# Tuning an antibody against a DUF192 protein

Target, a DUF192 domain-containing protein from Rhodobacterales: MPAGLVADPQDPSGKFTTATEIKPIMDATKGSWIAVREFNGQDLLYVTHLWSWRCGLAAMAISINDEPMQNWPLPPCHMKYATPNAILEEDGLPYLTLRLGAVETVVIQVVFDDLTTDAVEFKRGDVLIP

Starting antibody Fv, with heavy (HC) and light (LC) chains each numbered sequentially: VH: EVQLVESGGGLVQPGGSLRLSCAASGFTISDYIMHWVRQAPGKGLEWVASILLSRGATSYADSVKGRFTISADTSKNTAYLQMNSLRAEDTAVYYCARGLQPVLGMLFAYWGQGTLVTVSS VL: DIQMTQSPSSLSASVGDRVTITCRASQSIVISLAWYQQKPGKAPKLLIYSAKTLQSGVPSRFSGSRSGTDFTLTISSLQPEDFATYYCQQSLHTSNSPPTFGQGTKVEIK

The predicted pose of the binder on its target:
Amino acid sequence: MPAGLVADPQDPSGKFTTATEIKPIMDATKGSWIAVREFNGQDLLYVTHLWSWRCGLAAMAISINDEPMQNWPLPPCHMKYATPNAILEEDGLPYLTLRLGAVETVVIQVVFDDLTTDAVEFKRGDVLIP
Amino acid sequence: EVQLVESGGGLVQPGGSLRLSCAASGFTISDYIMHWVRQAPGKGLEWVASILLSRGATSYADSVKGRFTISADTSKNTAYLQMNSLRAEDTAVYYCARGLQPVLGMLFAYWGQGTLVTVSS
Amino acid sequence: DIQMTQSPSSLSASVGDRVTITCRASQSIVISLAWYQQKPGKAPKLLIYSAKTLQSGVPSRFSGSRSGTDFTLTISSLQPEDFATYYCQQSLHTSNSPPTFGQGTKVEIK
């Protein structure tokens, strides 16, 4: 039996399942990785954009209001479907609910499938949507 | 208890090869990013290579690309560093390290005691 | 590469002193900064990650802070076991930079 696992090749699949495919998108949309919406007397903090490109991500984490960075588990990449990045009902909700006005600052960090990382910090006003 | 034990260091001539081993216990290596970090005698620390088995991903410092290969054997819970075409500047103590959760990136939370590689003619 | 400039290169201090070590990143690393302690003949030990999060088992006299690209490790009251070399490390691994370490700060007994 061979001793080790072969590293995952980063050959583009055409379905945005590699770090190489999603990095240009993630770079171009860095200001929109998250959104905050005031809804029904609460803050909703969305990570829908990050989940939409999760097939090229190994991990994501969030820090809200300078709290310690916490892992946010990514739902599985649905490789058997024509659009593997599609967010299905069984994947759960791509947002957190907090008390109205609670989100003041956010740091997001991602790890791509090639082990490179990127991070961004936001103030509430940077990402608040109507 | 997390433990990492390196082995395989020694004296080698320039152009030679060595394989370092990192036997891990107290955790499953496929759950974490495993790293090699080196320290030349009397010098600071330099990242060498990393592997995340669950994604099949590897990454290497520019100074070692094409010469070093990181790998792992999950059945032995052991990581490896194959070092080829060794040069004098590769002389260092080589540490195996384990990260925290992969999301925290390139952190070296647990370290072995290191194994010395000396490249000298 | 992202350069981590650490200062001072060495310092002498007495037990009980407040010690401050600084580390400057050549470009933004957000909060992705770790501090390590290394004693002679031993492997480094992680003290702080994400700029100010204390690793499990590390005494509360150690703290980290950030102002932009400037990071600080503070030991509020130096203990005999704190004489060591300290390294900062940016823990990002961008497409343009590997993870990089500062050159170290040696803390010696006065």

All structures and outcomes here come from computation, not from experiment.

## CDR-H2 and the light-chain loops

Trial 1. HC Ala57 rests against target Leu115. LC His93 packs against target Thr116 and hydrogen-bonds to Thr117 and the Leu115 backbone. What does HC A57G with LC H93V do to the template, the best design so far?

Prediction: The calculation disfavors the pair, so the template stays. HC Gly57 only grazes Leu115, while LC Val93 keeps just the bonds to Thr117. Either loss could be responsible.

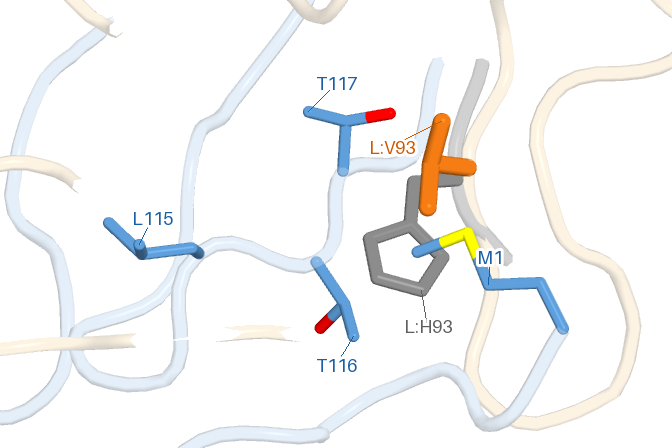
LC H93V near target Leu115, Thr116 and Thr117, with the old side chain gray, the new one orange and target residues blue. Each close-up shows one of several predicted models, with close polar atoms joined by dashes; only those that persist from model to model count as bonds in the text.

Trial 2. LC Val30 lies against target Val107, Ala119 and Glu121, and LC Ile31 against Met69 and Val107. How does LC V30Q/I31D fare?

Prediction: It is computed to be strongly unfavorable and is dropped. LC Gln30 makes only glancing contact, LC Asp31 sits near the like-charged Glu121, and HC Val103 loses much of its packing. Polar groups probably suit this largely hydrophobic patch poorly.

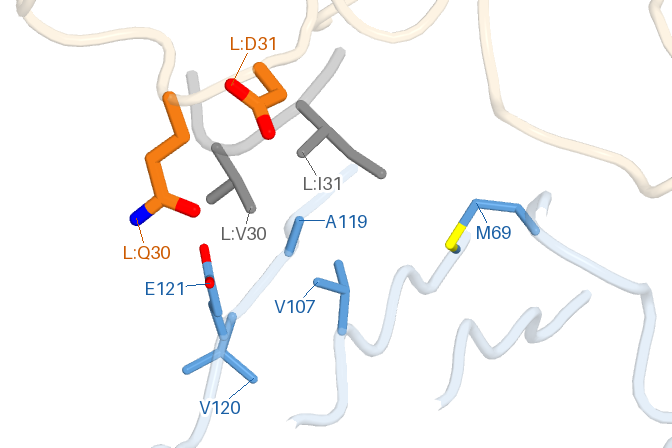
LC V30Q/I31D with target Met69, Val107, Ala119, Val120 and Glu121.

Trial 3. LC His93 contacts target residues 115 to 117, and LC Ser95 hydrogen-bonds to target Lys23. What follows from LC H93N/S95D?

Prediction: The effect is positive, and this design becomes the template. LC Asn93 preserves the histidine's contacts. LC Asp95 forms a salt bridge with Lys23, though it also lies near the acidic Asp114, and HC Leu104 gains a backbone hydrogen bond to target Gln109. The gain cannot be assigned to either replacement alone.

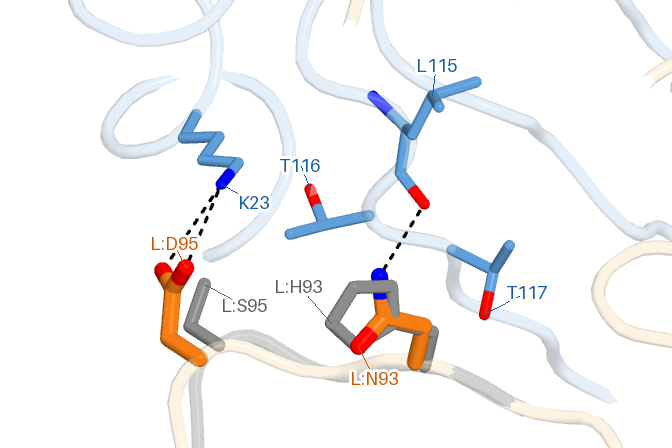
LC H93N/S95D with target Lys23, Leu115, Thr116 and Thr117.

## Around target Gln109 and Val107

Trial 4. HC Gly105 brushes target Gln109, Val111 and Thr117, while LC Ser32 hydrogen-bonds to Gln109. What happens with HC G105S and LC S32F?

Prediction: The result is neutral, and the template stands. LC Phe32 exchanges the bond for packing against target Met69, Val107, Gln109 and Ala119, but HC Leu104 loses its hold on Met69 and Gln109. Gains and losses may cancel.

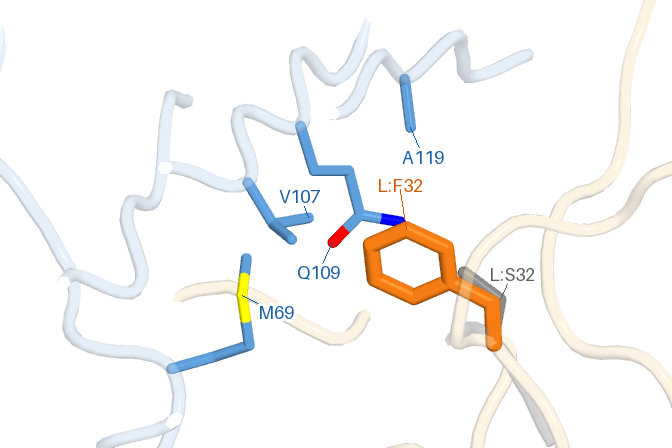
LC S32F with target Met69, Val107, Gln109 and Ala119.

Trial 5. HC Leu104 packs against target Met69 and bonds to Gln109 through its backbone. LC Ile31 touches Met69 and Val107. Does HC L104E with LC I31L make a difference?

Prediction: The pair is computed to be harmless but is not kept. HC Glu104 only skims Gln109, and LC Leu31 retains Val107 alone. Packing on Met69 seems dispensable.

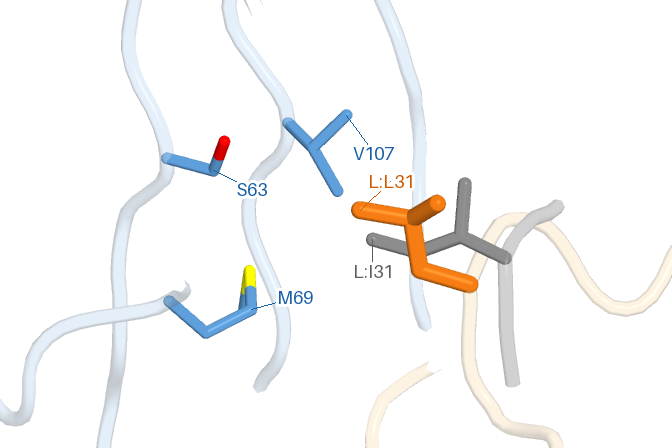
LC I31L with target Ser63, Met69 and Val107.

Trial 6. In the template, LC Val30 covers target Val107, Ala119, Val120 and Glu121, and LC Ser32 bonds to Gln109. What comes of LC V30P/S32K?

Prediction: The calculation strongly disfavors it, and the template remains. Both new residues keep their partners, so their own contacts do not explain the drop. Elsewhere, HC Leu104 loses its bond to Gln109 and LC Lys52 its salt bridge to target Asp66. Proline's rigidity or lysine's bulk and charge might shift the loop.

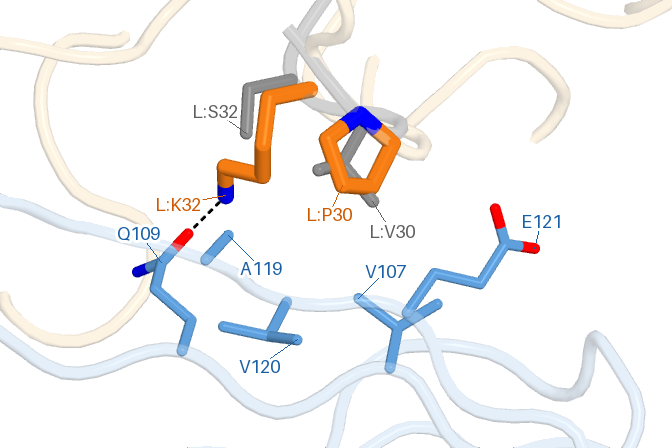
LC V30P/S32K with target Val107, Gln109, Ala119, Val120 and Glu121.

Trial 7. HC Gly56 grazes target Ala7, and LC Leu92 lightly touches Gln109, Thr117 and Ala119. What is the effect of HC G56N with LC L92W?

Prediction: The effect is negative, so neither is kept. Both larger side chains remain loosely engaged, while HC Leu104, LC Val30 and LC Asn93 each lose a contact. The added bulk may disturb neighbors without packing well itself.

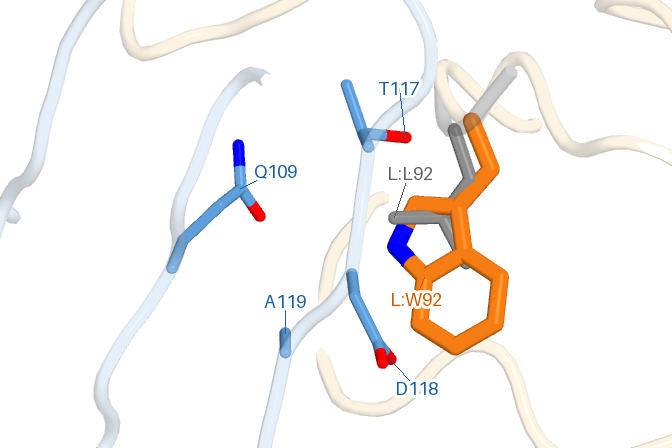
LC L92W with target Gln109, Thr117, Asp118 and Ala119.

Trial 8. LC Val30 sits on the patch around target Val107, and LC Asn93 bonds to Leu115 and Thr117. Where does LC V30N/N93H lead?

Prediction: The pair is computed to be harmful and is discarded. LC His93 makes the same contacts as asparagine, whereas LC Asn30 hardly reaches the patch. That points toward position 30, although the reversion at 93 may contribute.

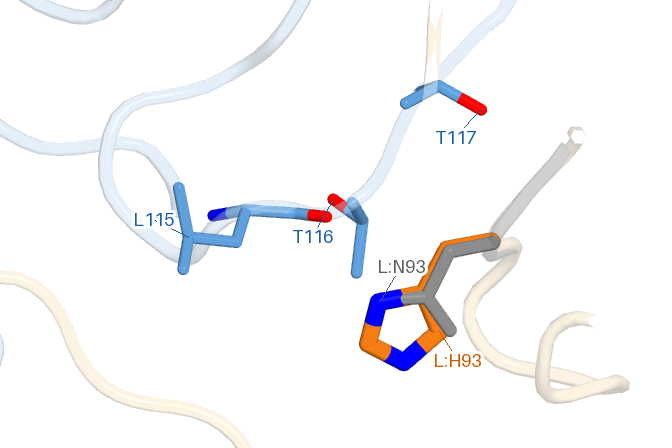
LC N93H with target Leu115, Thr116 and Thr117.

## CDR-H3 and its neighbors

Trial 9. HC Met106 leans on target Leu115, while LC Ser91 has no stable partner on the target. How does the calculation judge HC M106Y with LC S91T?

Prediction: It favors them, and both enter the template. HC Tyr106 packs against Leu115 and Thr117 and hydrogen-bonds to the Leu115 backbone, while LC Thr91 just brushes Thr117. Tyrosine's ring and hydroxyl plausibly suit this mixed surface, though it is not tested alone. The gain comes despite the loss of two bonds to target Gln109 and of LC Asn93's packing on Thr116.

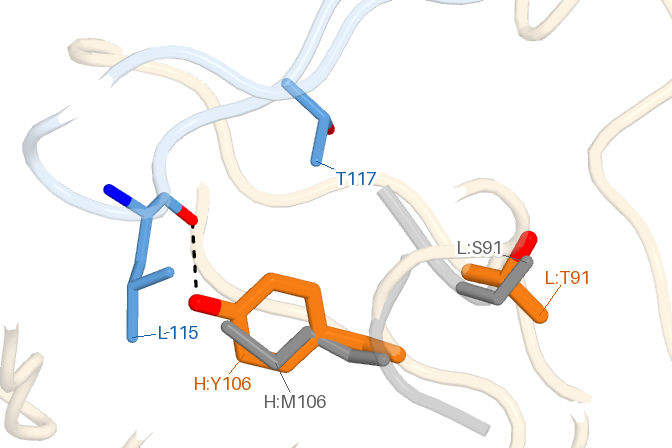
HC M106Y and LC S91T with target Leu115 and Thr117.

Trial 10. HC Pro102 grazes target Val111. HC Val103 packs against target Ala59, Met60, Ala61 and Asn71, and its backbone bonds to Gln109. What does HC P102V/V103A bring?

Prediction: The pair is computed to be favorable and is carried forward. HC Val102 takes over Ala59, and HC Ala103 keeps the other contacts. The bonds from HC Leu104 and LC Ser32 to Gln109 return. Removing proline's constraint and trimming its neighbor may let the loop settle against the strand.

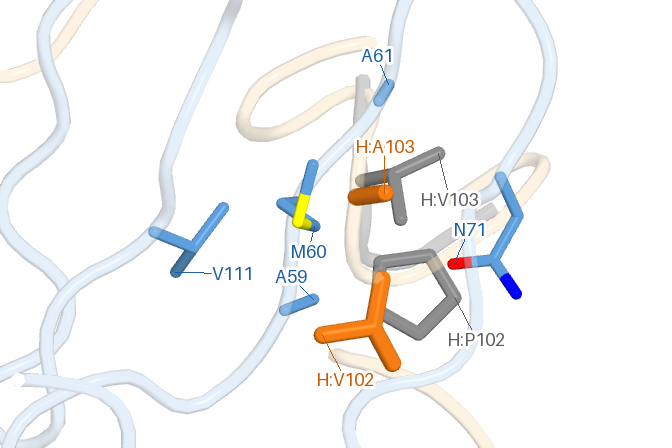
HC P102V/V103A with target Ala59, Met60, Ala61, Asn71 and Val111.

Trial 11. HC Leu104 contacts target Met69 and Gln109, and LC Leu92 lies loosely by Gln109, Thr117 and Ala119. What if both become serine, in HC L104S with LC L92S?

Prediction: The effect is negligible, and the template is unchanged. Both serines make only faint contact, and HC Ala103 lets go of target Asn71. Neither leucine appears essential.

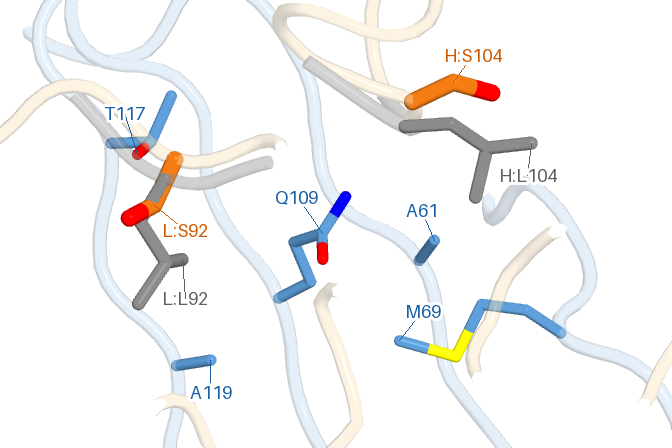
HC L104S and LC L92S with target Ala61, Met69, Gln109, Thr117 and Ala119.

## The rim and the central loops

Trial 12. HC Leu52 packs against target Leu115, and LC Thr53 against Pro68. How do HC L52R and LC T53R perform?

Prediction: The calculation neither favors nor disfavors them, and they are left out. HC Arg52 adds packing on target Ala58. LC Arg53 gains a salt bridge and a backbone bond to Asp66, plus packing on Glu67. However, HC Arg55 and LC Lys52 lose packing on Ala58 and Asp66, respectively, so the newcomers may largely displace existing contacts.

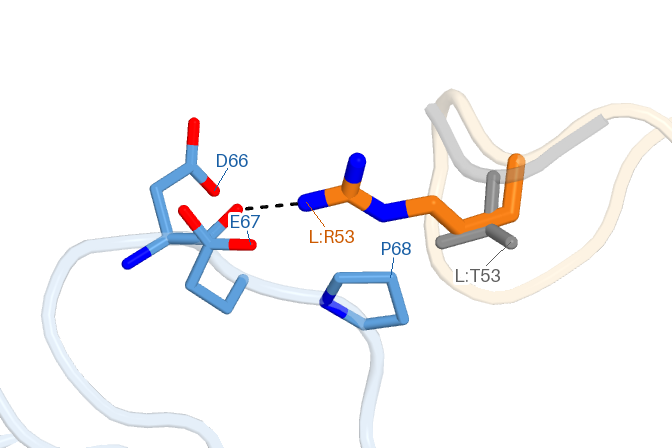
LC T53R with target Asp66, Glu67 and Pro68.

Trial 13. HC Ser59 now only skims target Asp114 and Leu115, while HC Leu104 holds Met69 and Gln109. What results from HC S59L/L104I?

Prediction: The pair is computed to be neutral and is not adopted. HC Ile104 reproduces leucine's contacts. HC Leu59 packs against Leu115, but LC Asn93 loses its bond to that residue's backbone, perhaps an even trade.

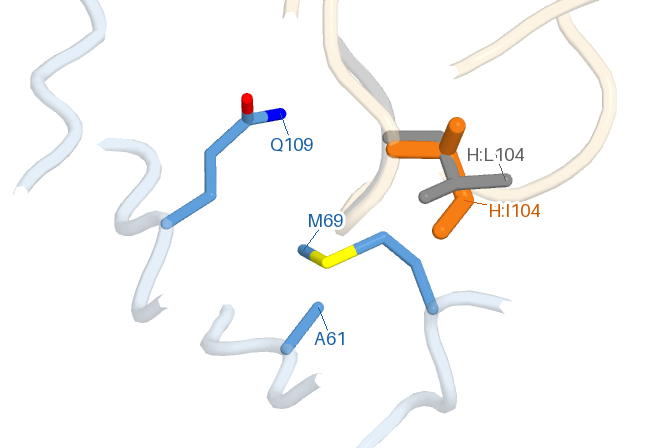
HC L104I with target Ala61, Met69 and Gln109.

Trial 14. HC Leu104 again starts on target Met69 and Gln109, and LC Asn93 bonds to Leu115 and Thr117. What about HC L104I with LC N93K?

Prediction: Neither helpful nor harmful, the pair leaves the template as it is. HC Ile104 again matches leucine. LC Lys93 gives up the Leu115 bond but keeps those to Thr117, which use its main chain. The Leu115 bond therefore looks optional here.

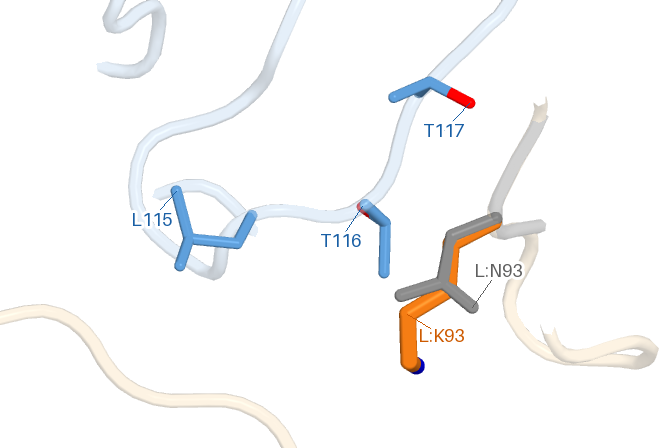
LC N93K with target Leu115, Thr116 and Thr117.

Trial 15. HC Ile51 has slight contact with target Leu115, and LC Ser32 bonds to Gln109. How does HC I51T with LC S32D compare?

Prediction: No clear effect emerges, so the template holds. HC Thr51 stays marginal, and LC Asp32 only brushes Gln109 and Ala119. As with phenylalanine at this position, losing serine's bond seems to cost little.

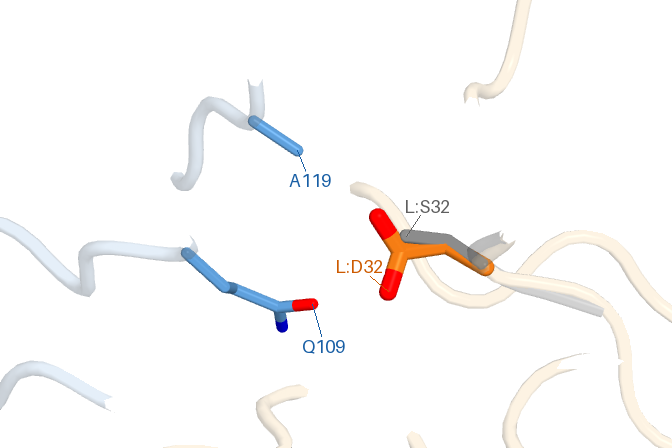
LC S32D with target Gln109 and Ala119.

Trial 16. HC Ala103 fits against target Met60, Ala61 and Asn71 and bonds to Gln109, whereas HC Leu107 makes no lasting target contact. What does HC A103S/L107V do?

Prediction: It is computed to be harmless, without displacing the template. HC Ser103 keeps alanine's contacts and adds a hydrogen bond to Asn71, while HC Val107 stays out of contact. The new bond may only repay the cost of removing water from the hydroxyl.

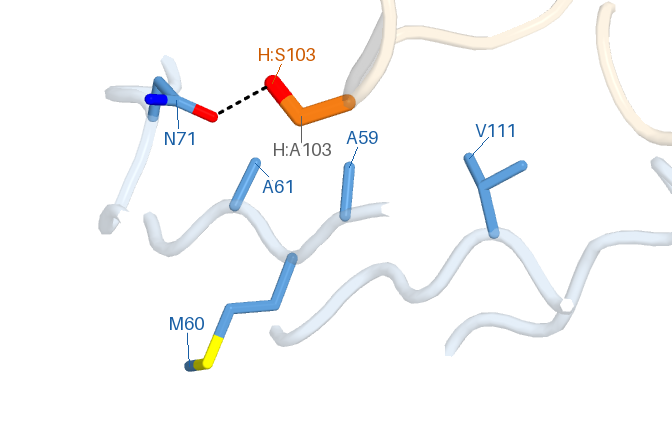
HC A103S with target Ala59, Met60, Ala61, Asn71 and Val111.

Trial 17. LC Lys52 forms a salt bridge with target Asp66. LC Asp95 forms one with Lys23 while lying near Asp114. What is the outcome of LC K52S/D95S?

Prediction: The net effect is neutral, and the template is retained. Neither serine holds a steady contact, and HC Ile33 gains packing on target Leu115. The bridges may be worth little, or relief of repulsion from Asp114 and the new packing may offset their loss.

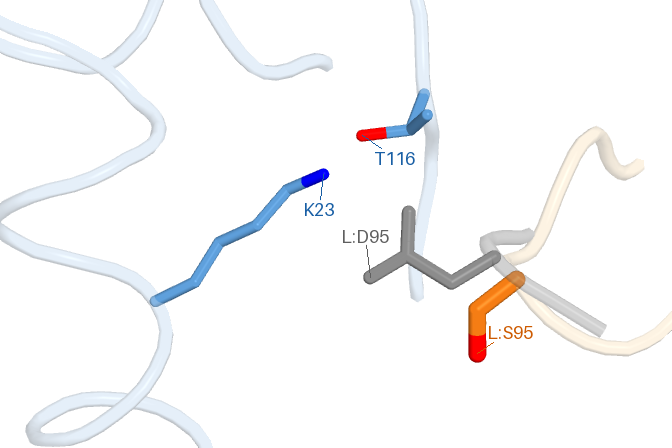
LC D95S with target Lys23 and Thr116.

## The whole interface

The best design comes from trial 10 and carries HC P102V/V103A/M106Y and LC S91T/H93N/S95D. The calculation strongly favors it over the start, and its interface is modelled with confidence.

Final sequence: VH: EVQLVESGGGLVQPGGSLRLSCAASGFTISDYIMHWVRQAPGKGLEWVASILLSRGATSYADSVKGRFTISADTSKNTAYLQMNSLRAEDTAVYYCARGLQVALGYLFAYWGQGTLVTVSS VL: DIQMTQSPSSLSASVGDRVTITCRASQSIVISLAWYQQKPGKAPKLLIYSAKTLQSGVPSRFSGSRSGTDFTLTISSLQPEDFATYYCQQTLNTDNSPPTFGQGTKVEIK

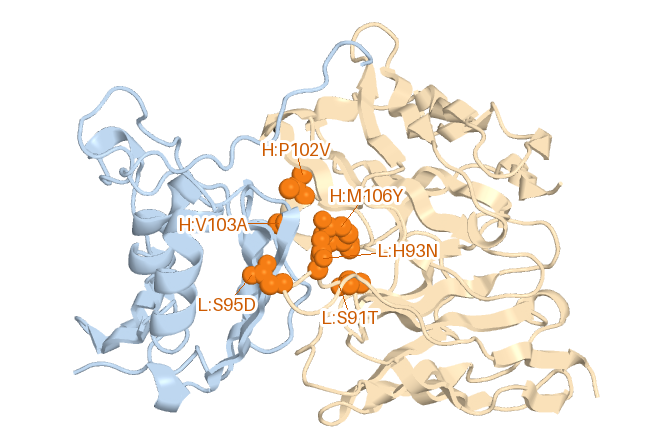
The final complex, with the target pale blue, the binder pale orange and side chains that differ from the start as orange spheres.

Because replacements come in pairs, preferences at single positions remain inferences. The predictions favor a CDR-H3 that lies against target residues 59 to 61, with valine at HC 102, a small alanine or serine at HC 103, and backbone bonding to target Gln109. Around target Leu115 and Thr117, they favor tyrosine at HC 106, accompanied by LC Thr91, and the main-chain bonds of LC 93, where asparagine and lysine both serve. On the target's Val107 patch, they favor valine at LC 30 and isoleucine or leucine at LC 31.

The salt bridges from HC Arg55 to target Asp113 and from LC Arg66 to target Glu121 are present at both start and finish but go untested. Those to target Lys23 and Asp66 appear expendable, and HC 104 accepts varied side chains.

The predictions argue most consistently against polar residues or proline at LC 30, and they caution against an acid at LC 31, near target Glu121. Lysine at LC 32, tryptophan at LC 92, valine at LC 93, asparagine at HC 56 and glycine at HC 57 each appear only in a disfavored pair, so they too call for care.